Biochemist: The target is a DUF5675 domain-containing protein from Prevotellaceae: MNIVIFRRRFTPWSVDGTLVINGVFFSGTVEHPKKYMAAGRYKVAPVPIRFQKKIEVEIKETEEEKEKNKEKGKKEEKKFKIEIVEEVRTMPAILQEKGRVSKTPVLRKPYIMPGFGPLALKYGSIVMGKSLKTGLVAYNEEKFQEFCDMISDALQEKEQVTLVIKDWGKDEIPKEYMIVLPNNNLNHTVQ

The starting minibinder is: QRPTLEEAYNFGLKILREAKKQGRSNIEIDNQADDYLEHLKEVAPYYGEEELREVVERLKRELR

Here is the predicted structure of the unmutated complex.
Amino acid sequence: MNIVIFRRRFTPWSVDGTLVINGVFFSGTVEHPKKYMAAGRYKVAPVPIRFQKKIEVEIKETEEEKEKNKEKGKKEEKKFKIEIVEEVRTMPAILQEKGRVSKTPVLRKPYIMPGFGPLALKYGSIVMGKSLKTGLVAYNEEKFQEFCDMISDALQEKEQVTLVIKDWGKDEIPKEYMIVLPNNNLNHTVQ
Amino acid sequence: QRPTLEEAYNFGLKILREAKKQGRSNIEIDNQADDYLEHLKEVAPYYGEEELREVVERLKRELR
């Protein structure tokens, strides 16, 4: 299974690309404009990733607090606090060609993910989806799951899953994979 | 070329409007707007944090 990402547009806001699987168009991509990984050859494998995320949790009043507030005639007020929770999710991680595939949960590894744009991408992670506008893809969980299933099927058949990342202006990009937006010639020179 | 605060607002609005159109909750939109603040600190570090935070608060108001 051969994955190629053609980085077709570099802007101050995003790096926009085209993801191709076995020579066939699959989706658009978006990356961080300053924290994207180097162009080159990688491998892709399903890796359990530990995520830390912030959630809001309602703070319940104690019975004493409820009674005090009723006596004062105060309105009941809902209070919230921010908690950090950890999740483990298996993601298509981007590895060096000779890197080990960890079966234990890891932190701080680049992966391919669904999303809308380059918001807070870390470690060279890549958002995939249908390209709509500069820096914007349509969120598509079904397309992302199809991508993950293709990787799993290839690995079960003992095939390698390779990723090649190519930059505009350093590598040749076939014209059919170049999604050109209005006035995009200026974007090539920003960097 | 140096991104402006208005360009930052318009870029964030484009992304967050699409998220809203696809049925993300107001809490999810606000969380994505807070993530956008971290993005702005990285791509437009020549503005003060309060200027960037005002852009994000403007986005949250527009999307309610």

Structural biologist: All the structures and outcomes here are computed from models of the interface, not measured.

Biochemist: Take valine in place of binder Ile15, which touches target Phe116 and Leu119, and tryptophan in place of Val43, which touches target Trp13 and Pro33. Would this variant be preferred over the starting baseline?

Structural biologist: No, the baseline is predicted to bind far better. The variant has no reliable bound position. Valine may leave a gap beside the binder's first helix, while tryptophan may crowd the second.

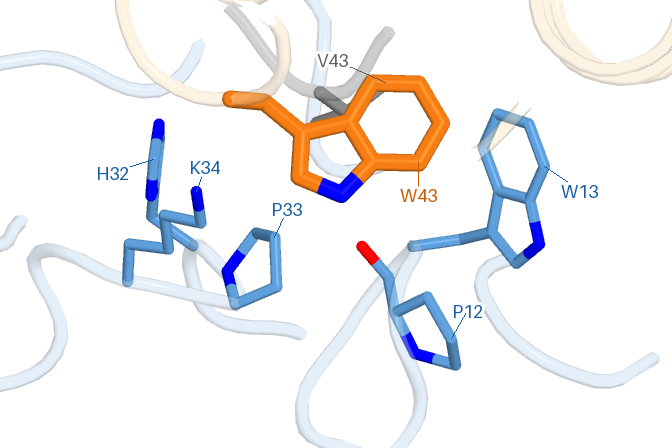
Tryptophan in place of binder Val43, with the old side chain gray, the new one orange, and target residues, including Trp13 and Pro33, blue. These views use one predicted model apiece and draw its polar contacts as dashes; the description keeps to bonds found in a majority of the models.

Biochemist: In the second helix, binder Asn31 grazes target Lys54, and Asp35 rests on target Ala120. What's the verdict on serine in place of Asn31 and threonine in place of Asp35?

Structural biologist: No real change in predicted binding, so the baseline stays. Ser31 still grazes target Lys54, and Thr35 only brushes target Leu119 and Ala120. Neither original side chain seems essential.

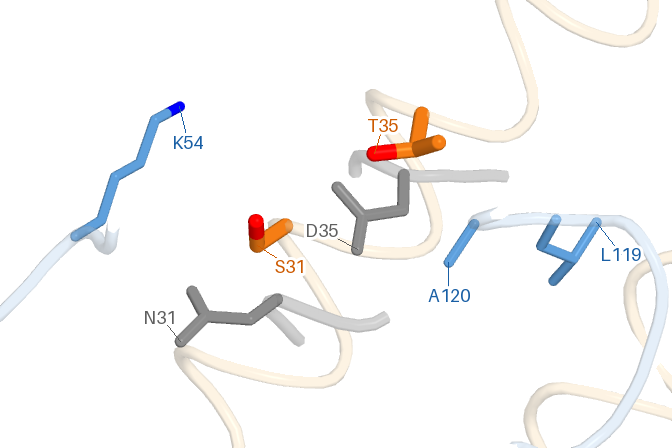
Threonine in place of binder Asp35 and serine in place of Asn31, with target Lys54, Leu119 and Ala120.

Biochemist: Binder Glu18 lies against target Phe116, Leu132 and Leu136. Binder Glu42 hydrogen-bonds to target His32 and, through its backbone, Lys34, and forms a salt bridge with Lys35. Does tryptophan in place of Glu18, with asparagine in place of Glu42, at least match the baseline?

Structural biologist: No, it is predicted to fall short. Trp18 keeps the same neighbors, and binder Ile27 gains contact with target Lys54. Asn42 still touches target His32 and Lys35, but the hydrogen bonds and salt bridge disappear, a plausible cost of a shorter, uncharged side chain.

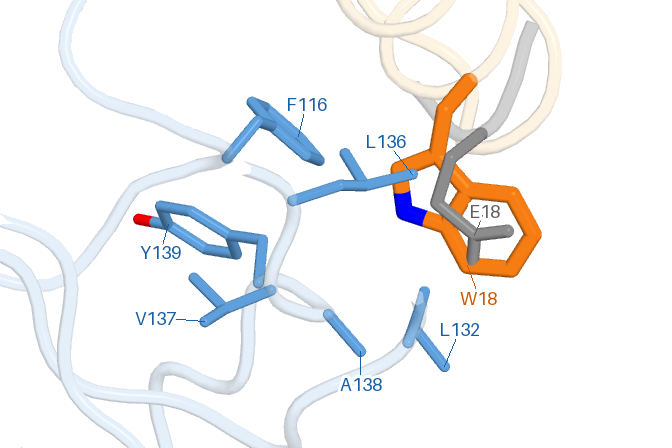
Tryptophan in place of binder Glu18, with target Phe116, Leu132 and Leu136.

Biochemist: Binder Ala19 touches target Phe116, while Gln32 skims target Phe116 and Leu119. With tyrosine in place of Ala19 and isoleucine in place of Gln32, is the binder stronger or weaker?

Structural biologist: Weaker, in the model. Tyr19 touches target Phe116 and hydrogen-bonds to its backbone, and Ile32 meets target Leu119. However, binder Ile15 and Arg24 lose target Phe116, and Arg24 also loses target Tyr139. The new contacts may displace more useful ones.

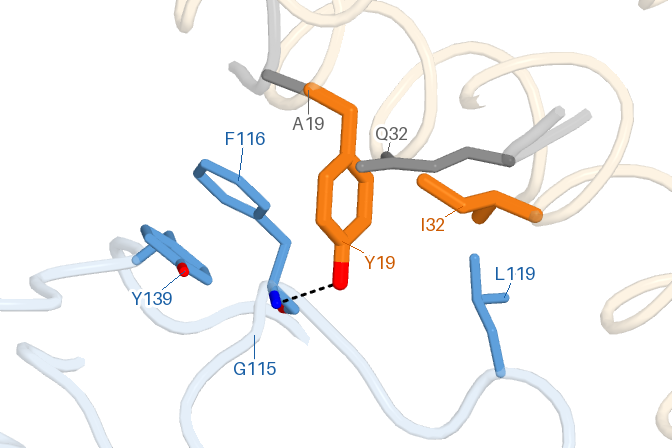
Tyrosine in place of binder Ala19 and isoleucine in place of Gln32, with target Phe116, Leu119 and Tyr139.

Biochemist: Consider isoleucine in place of binder Ala8, which sits against target Trp13, and leucine in place of Glu42, the partner of target His32, Lys34 and Lys35. Where does that variant stand?

Structural biologist: Far behind the baseline in the predictions, with no dependable placement. Leucine cannot make glutamate's side-chain polar bonds, and isoleucine may be too bulky beside the target's tryptophan.

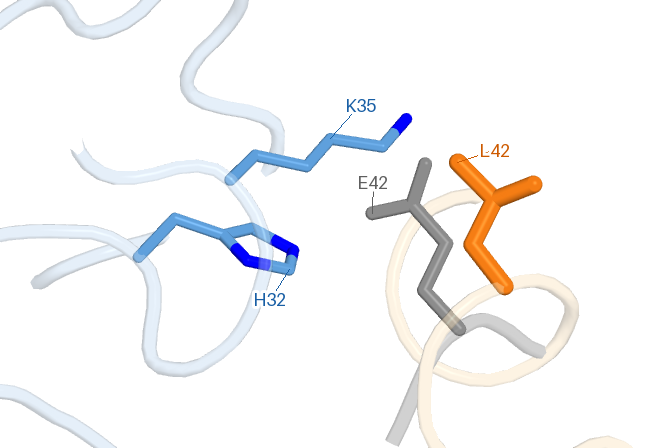
Leucine in place of binder Glu42, overlaid on the earlier design's pose, with target His32 and Lys35.

Biochemist: Binder Ile15 meets target Phe116 and Leu119, and Val43 meets target Trp13 and Pro33. Would leucine in place of Ile15, with alanine in place of Val43, be preferable?

Structural biologist: No, the baseline is expected to bind much better. The variant's contacts are uncertain. Both substitutions keep nonpolar side chains, which suggests that shape or size matters at one site or both.

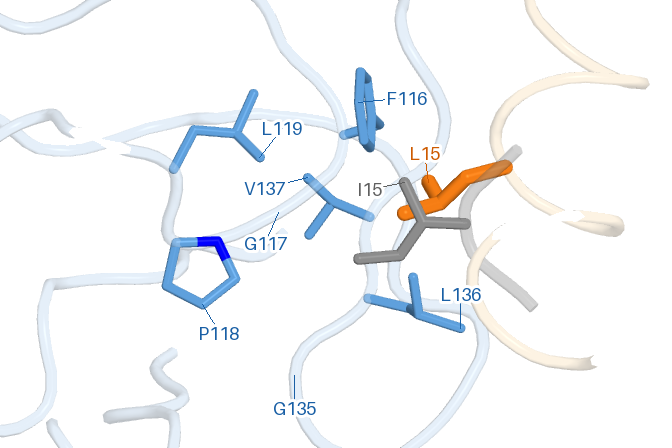
Leucine in place of binder Ile15, with target Phe116, Leu119 and Leu136.

Biochemist: Binder Phe11 contacts target Trp13, Pro118 and Gly135. Binder His39 touches target Pro33 and Pro118 and hydrogen-bonds to the Trp13 backbone. What's the verdict on serine in place of Phe11 and leucine in place of His39?

Structural biologist: Very unfavorable: much weaker predicted binding, and no convincing complex. Removing both rings probably strips away packing around target Trp13 and Pro118, though I can't separate their contributions.

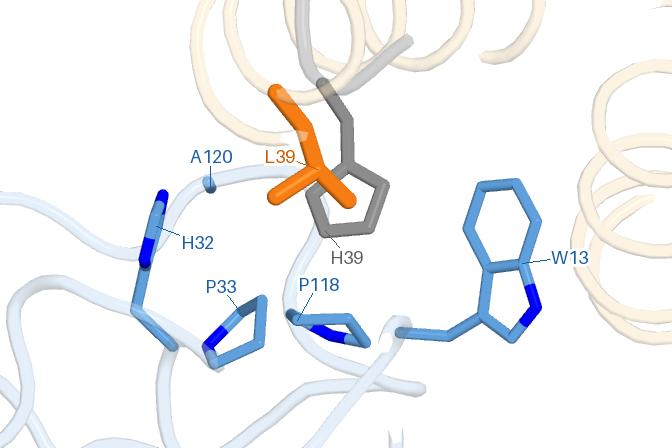
Leucine in place of binder His39, with target Trp13, Pro33 and Pro118.

Biochemist: I need something at least as good as the baseline. Does glycine in place of binder Ala19, beside target Phe116, with tryptophan in place of Val43, beside target Trp13 and Pro33, clear that bar?

Structural biologist: No, the prediction falls far short and leaves the binding position unresolved. Glycine may loosen the first helix, and tryptophan may again be too large.

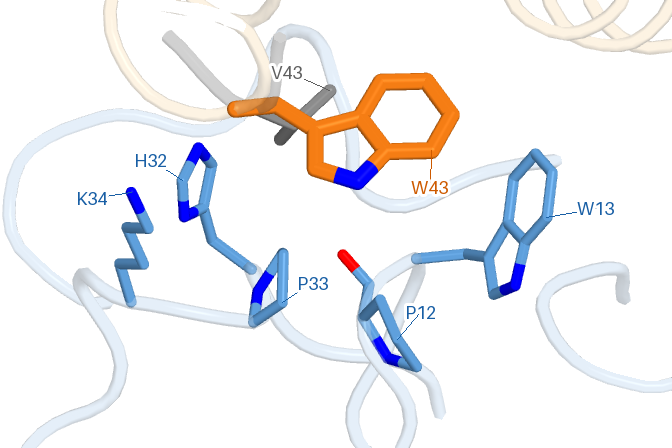
Tryptophan in place of binder Val43, with target Pro12, Trp13 and Pro33.

Biochemist: Binder Lys14 touches target Lys133 and Leu136 and hydrogen-bonds to the Thr134 backbone; binder Ile15 touches target Phe116 and Leu119. Is arginine in place of Lys14, with threonine in place of Ile15, stronger or weaker?

Structural biologist: Weaker, as computed, without a trustworthy arrangement. Arginine keeps the charge, so I suspect threonine's hydroxyl against a hydrophobic patch, but either substitution could contribute.

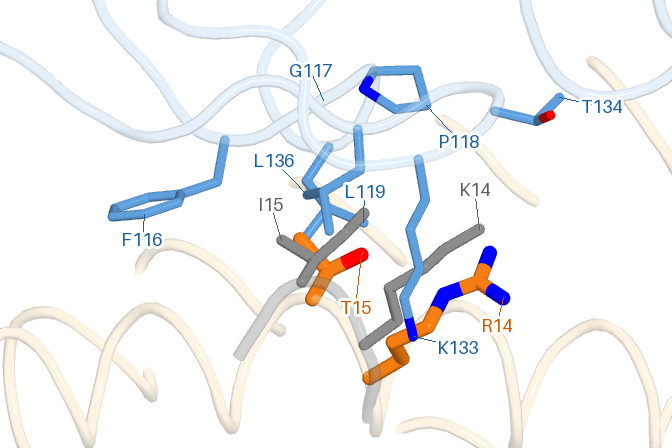
Threonine in place of binder Ile15 and arginine in place of Lys14, with target Phe116, Leu119, Lys133 and Thr134.

Biochemist: Binder Glu7 leans on target Trp13, and Glu18 on target Phe116, Leu132 and Leu136. Where does arginine in place of each glutamate leave us?

Structural biologist: Behind the baseline in predicted binding. The complex is too uncertain for contacts to explain why, although reversing two charges on one helix could upset its electrostatics.

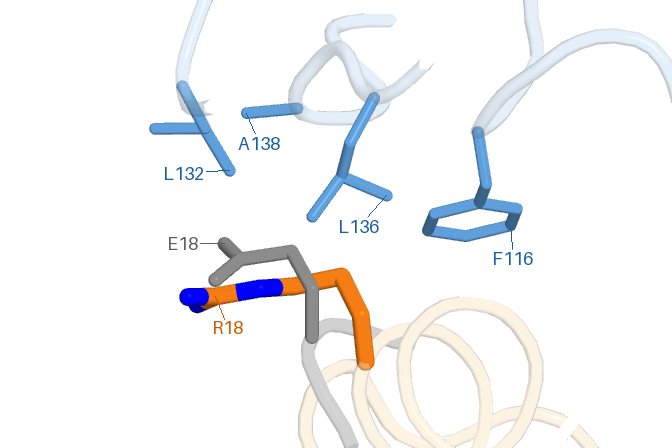
Arginine in place of binder Glu18, with target Phe116, Leu132 and Leu136.

Biochemist: Would you prefer isoleucine in place of binder Glu18, on that same patch, together with tyrosine in place of Asn31, which just reaches target Lys54?

Structural biologist: No, the baseline is modelled to bind far better. No clear binding mode emerges, so the cause stays open. Matching that patch with a hydrophobic residue isn't enough in this pairing.

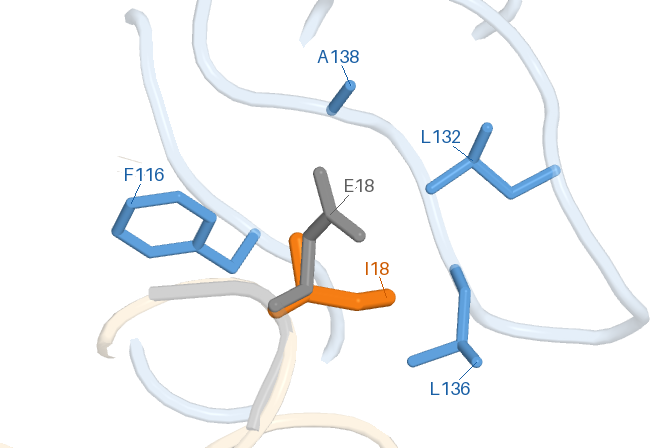
Isoleucine in place of binder Glu18, with target Phe116, Leu132 and Leu136.

Biochemist: Binder Gln22 and the loop residue Arg24 both touch target Phe116, and Arg24 also contacts and hydrogen-bonds to target Tyr139. What's the verdict on valine in place of each?

Structural biologist: Unfavorable: weaker predicted binding, with the placement in doubt. Valine probably lacks the reach, and its side chain cannot hydrogen-bond.

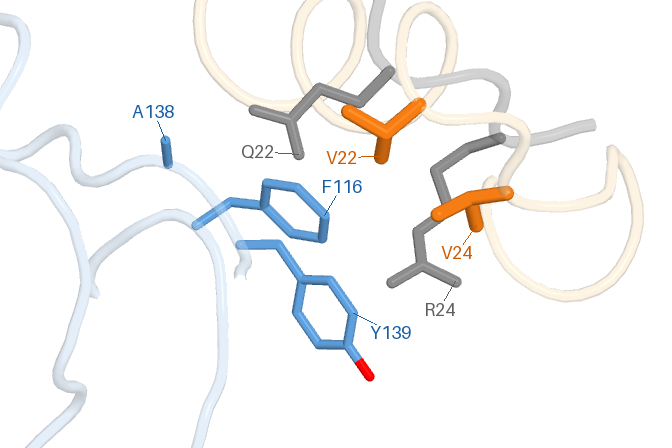
Valine in place of binder Gln22 and Arg24, with target Phe116, Ala138 and Tyr139.

Biochemist: Binder Asp35 rests on target Ala120, while Ala44, in a binder loop, has no steady target contact. Does alanine in place of Asp35, with methionine in place of Ala44, at least equal the baseline?

Structural biologist: Yes, it is predicted to surpass it by far, and becomes the new baseline. Ala35 still touches target Ala120, Met44 reaches target Trp13, and binder Phe11 gains target Leu119. Meanwhile, binder Lys14 loses target Leu136, and target Trp13 loses its contact with binder Leu40 and its backbone bond to binder His39. Methionine may usefully cover the tryptophan ring, and alanine may avoid burying a charge, but neither gets sole credit.

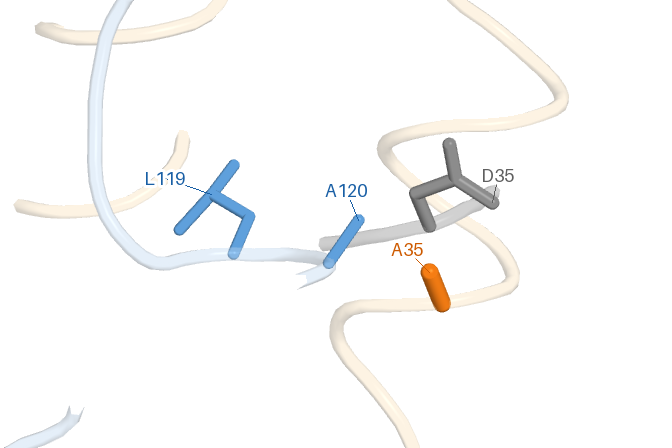
Alanine in place of binder Asp35, with target Leu119 and Ala120.

Biochemist: Now binder Ile27 touches target Glu56, and Val43 touches target Trp13. Where does valine in place of Ile27, with methionine in place of Val43, stand?

Structural biologist: Behind the new baseline, by prediction. Val27 touches target Lys54 and Glu56. Met43 trades target Trp13 for Pro12, Pro33 and Lys34, and binder Glu42 stops packing against target His32. The longer methionine may fit this corner poorly.

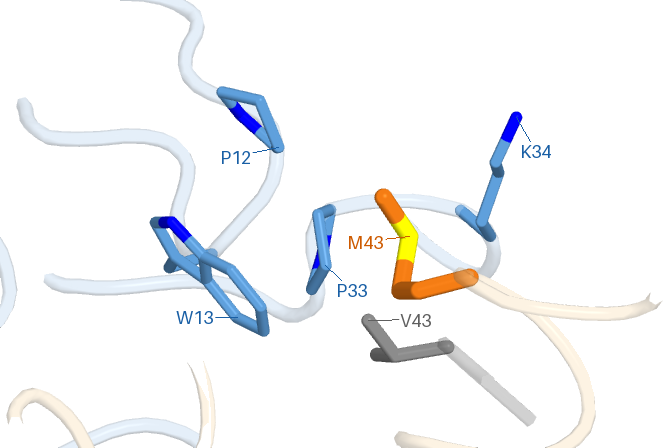
Methionine in place of binder Val43, with target Pro12, Trp13, Pro33 and Lys34.

Biochemist: Binder Ala8 and Phe11 both contact target Trp13, and Phe11 also meets target Pro118, Leu119 and Gly135. Would glutamate in place of Ala8, with serine in place of Phe11, be preferred?

Structural biologist: No, predicted binding is far better for the baseline, and the variant can't be placed reliably. Adding a charge while removing a ring probably spoils the nonpolar surface facing target Trp13.

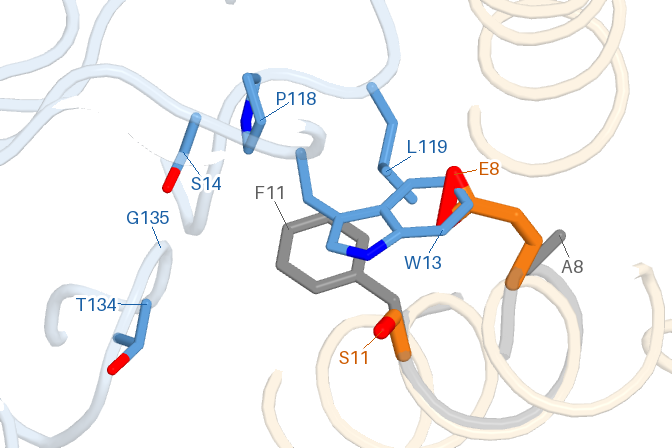
Serine in place of binder Phe11 and glutamate in place of Ala8, overlaid on the earlier design's pose, with target Trp13, Pro118 and Leu119.

Biochemist: Binder Ala35 sits on target Ala120, and Tyr36 on target Leu119. What's the verdict on isoleucine in place of Ala35 and methionine in place of Tyr36?

Structural biologist: Strongly unfavorable for modelled binding. Both new residues touch target Leu119, and Ile35 keeps target Ala120. Binder Lys14 regains target Leu136, and binder His39 gains target Leu119 and recovers its Trp13 backbone bond. But binder Glu7 loses target Trp13, and binder Phe11 loses target Leu119 and Gly135. Repacking the second helix may unseat the first.

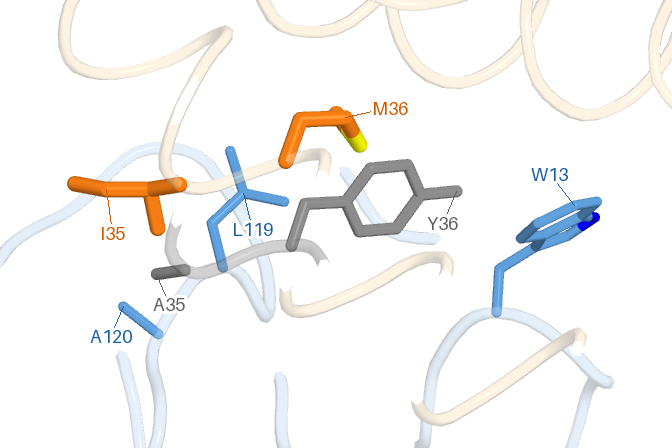
Isoleucine in place of binder Ala35 and methionine in place of Tyr36, with target Trp13, Leu119 and Ala120.

Biochemist: Binder Ala19 touches target Phe116. Binder His39 now contacts target His32, Pro33 and Pro118, hydrogen-bonding to the Pro118 backbone. Does methionine in place of Ala19, with phenylalanine in place of His39, meet the baseline's standard?

Structural biologist: Yes, it is predicted to exceed it, so both substitutions join the baseline. Met19 stays on target Phe116, and binder Ile15 gains target Gly117. Phe39 gives up the hydrogen bond but keeps its neighbors and adds target Trp13 and Leu119. Broader nonpolar packing probably outweighs that loss, though either substitution could drive the gain.

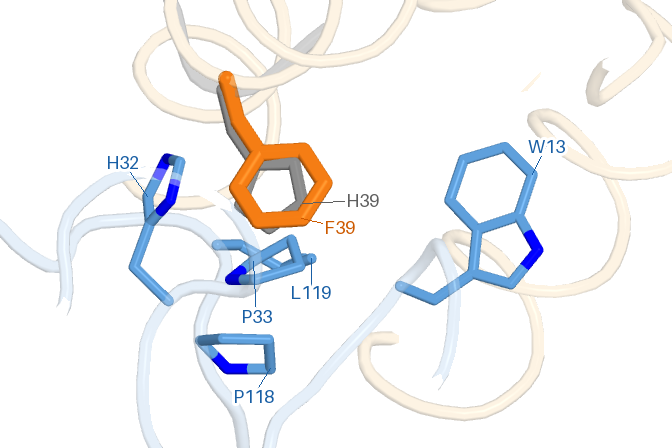
Phenylalanine in place of binder His39, with target Trp13, His32, Pro33, Pro118 and Leu119.

Biochemist: Binder Glu7 lies against target Trp13, and Met19 against target Phe116. With asparagine in place of Glu7 and arginine in place of Met19, is the result stronger or weaker?

Structural biologist: Much weaker, in the prediction. Both keep their partners, but binder Phe11 and Leu16 lose target Leu119, and binder Ile15 loses target Gly117. Perhaps a charge beside the hydrophobic patch shifts the first helix.

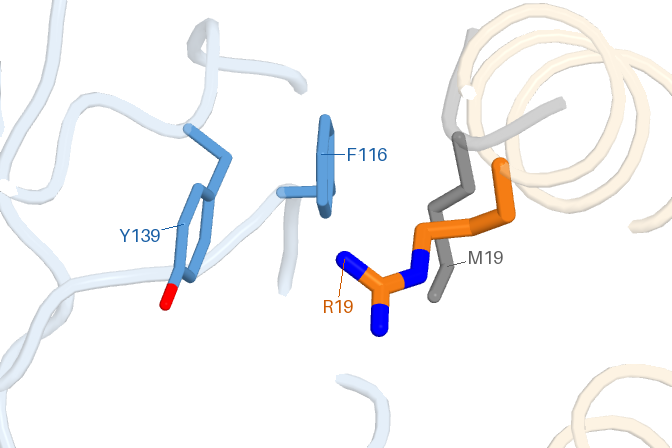
Arginine in place of binder Met19, with target Phe116 and Tyr139.

Biochemist: Which design is best overall?

Structural biologist: The one carrying Met19, Ala35, Phe39 and Met44. Its interface is confidently modelled, and it is predicted to bind far better than the start: QRPTLEEAYNFGLKILREMKKQGRSNIEIDNQADAYLEFLKEVMPYYGEEELREVVERLKRELR

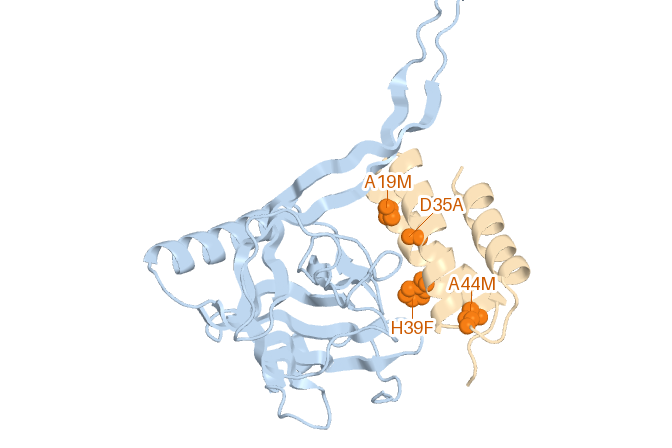
The whole final complex, target pale blue and binder pale orange, with side chains that differ from the start as orange spheres.

Biochemist: What does this target want from a binder?

Structural biologist: The predictions favor closely fitted nonpolar packing on two target loops, at Trp13 and from Phe116 to Ala120. On the binder, aromatic Phe11 and Phe39 bridge both. Small Ala8, compact Val43 and flexible Met44 surround the target's tryptophan, while hydrophobic Ile15, Met19 and Tyr36 and small Ala35 cover the other loop.

Around that core, they favor keeping long polar side chains: binder Glu42 for target His32 and Lys35, Lys14 for the target's Thr134 backbone, and Glu18, Gln22 and Arg24 around target Phe116.

Because the substitutions come in pairs, rules for single positions remain inferences. Still, the predictions argue against reshaping binder Ile15 or Val43, removing Phe11's ring or Glu42's charge, enlarging Ala8, or putting isoleucine at position 35 or glycine, tyrosine or arginine at position 19.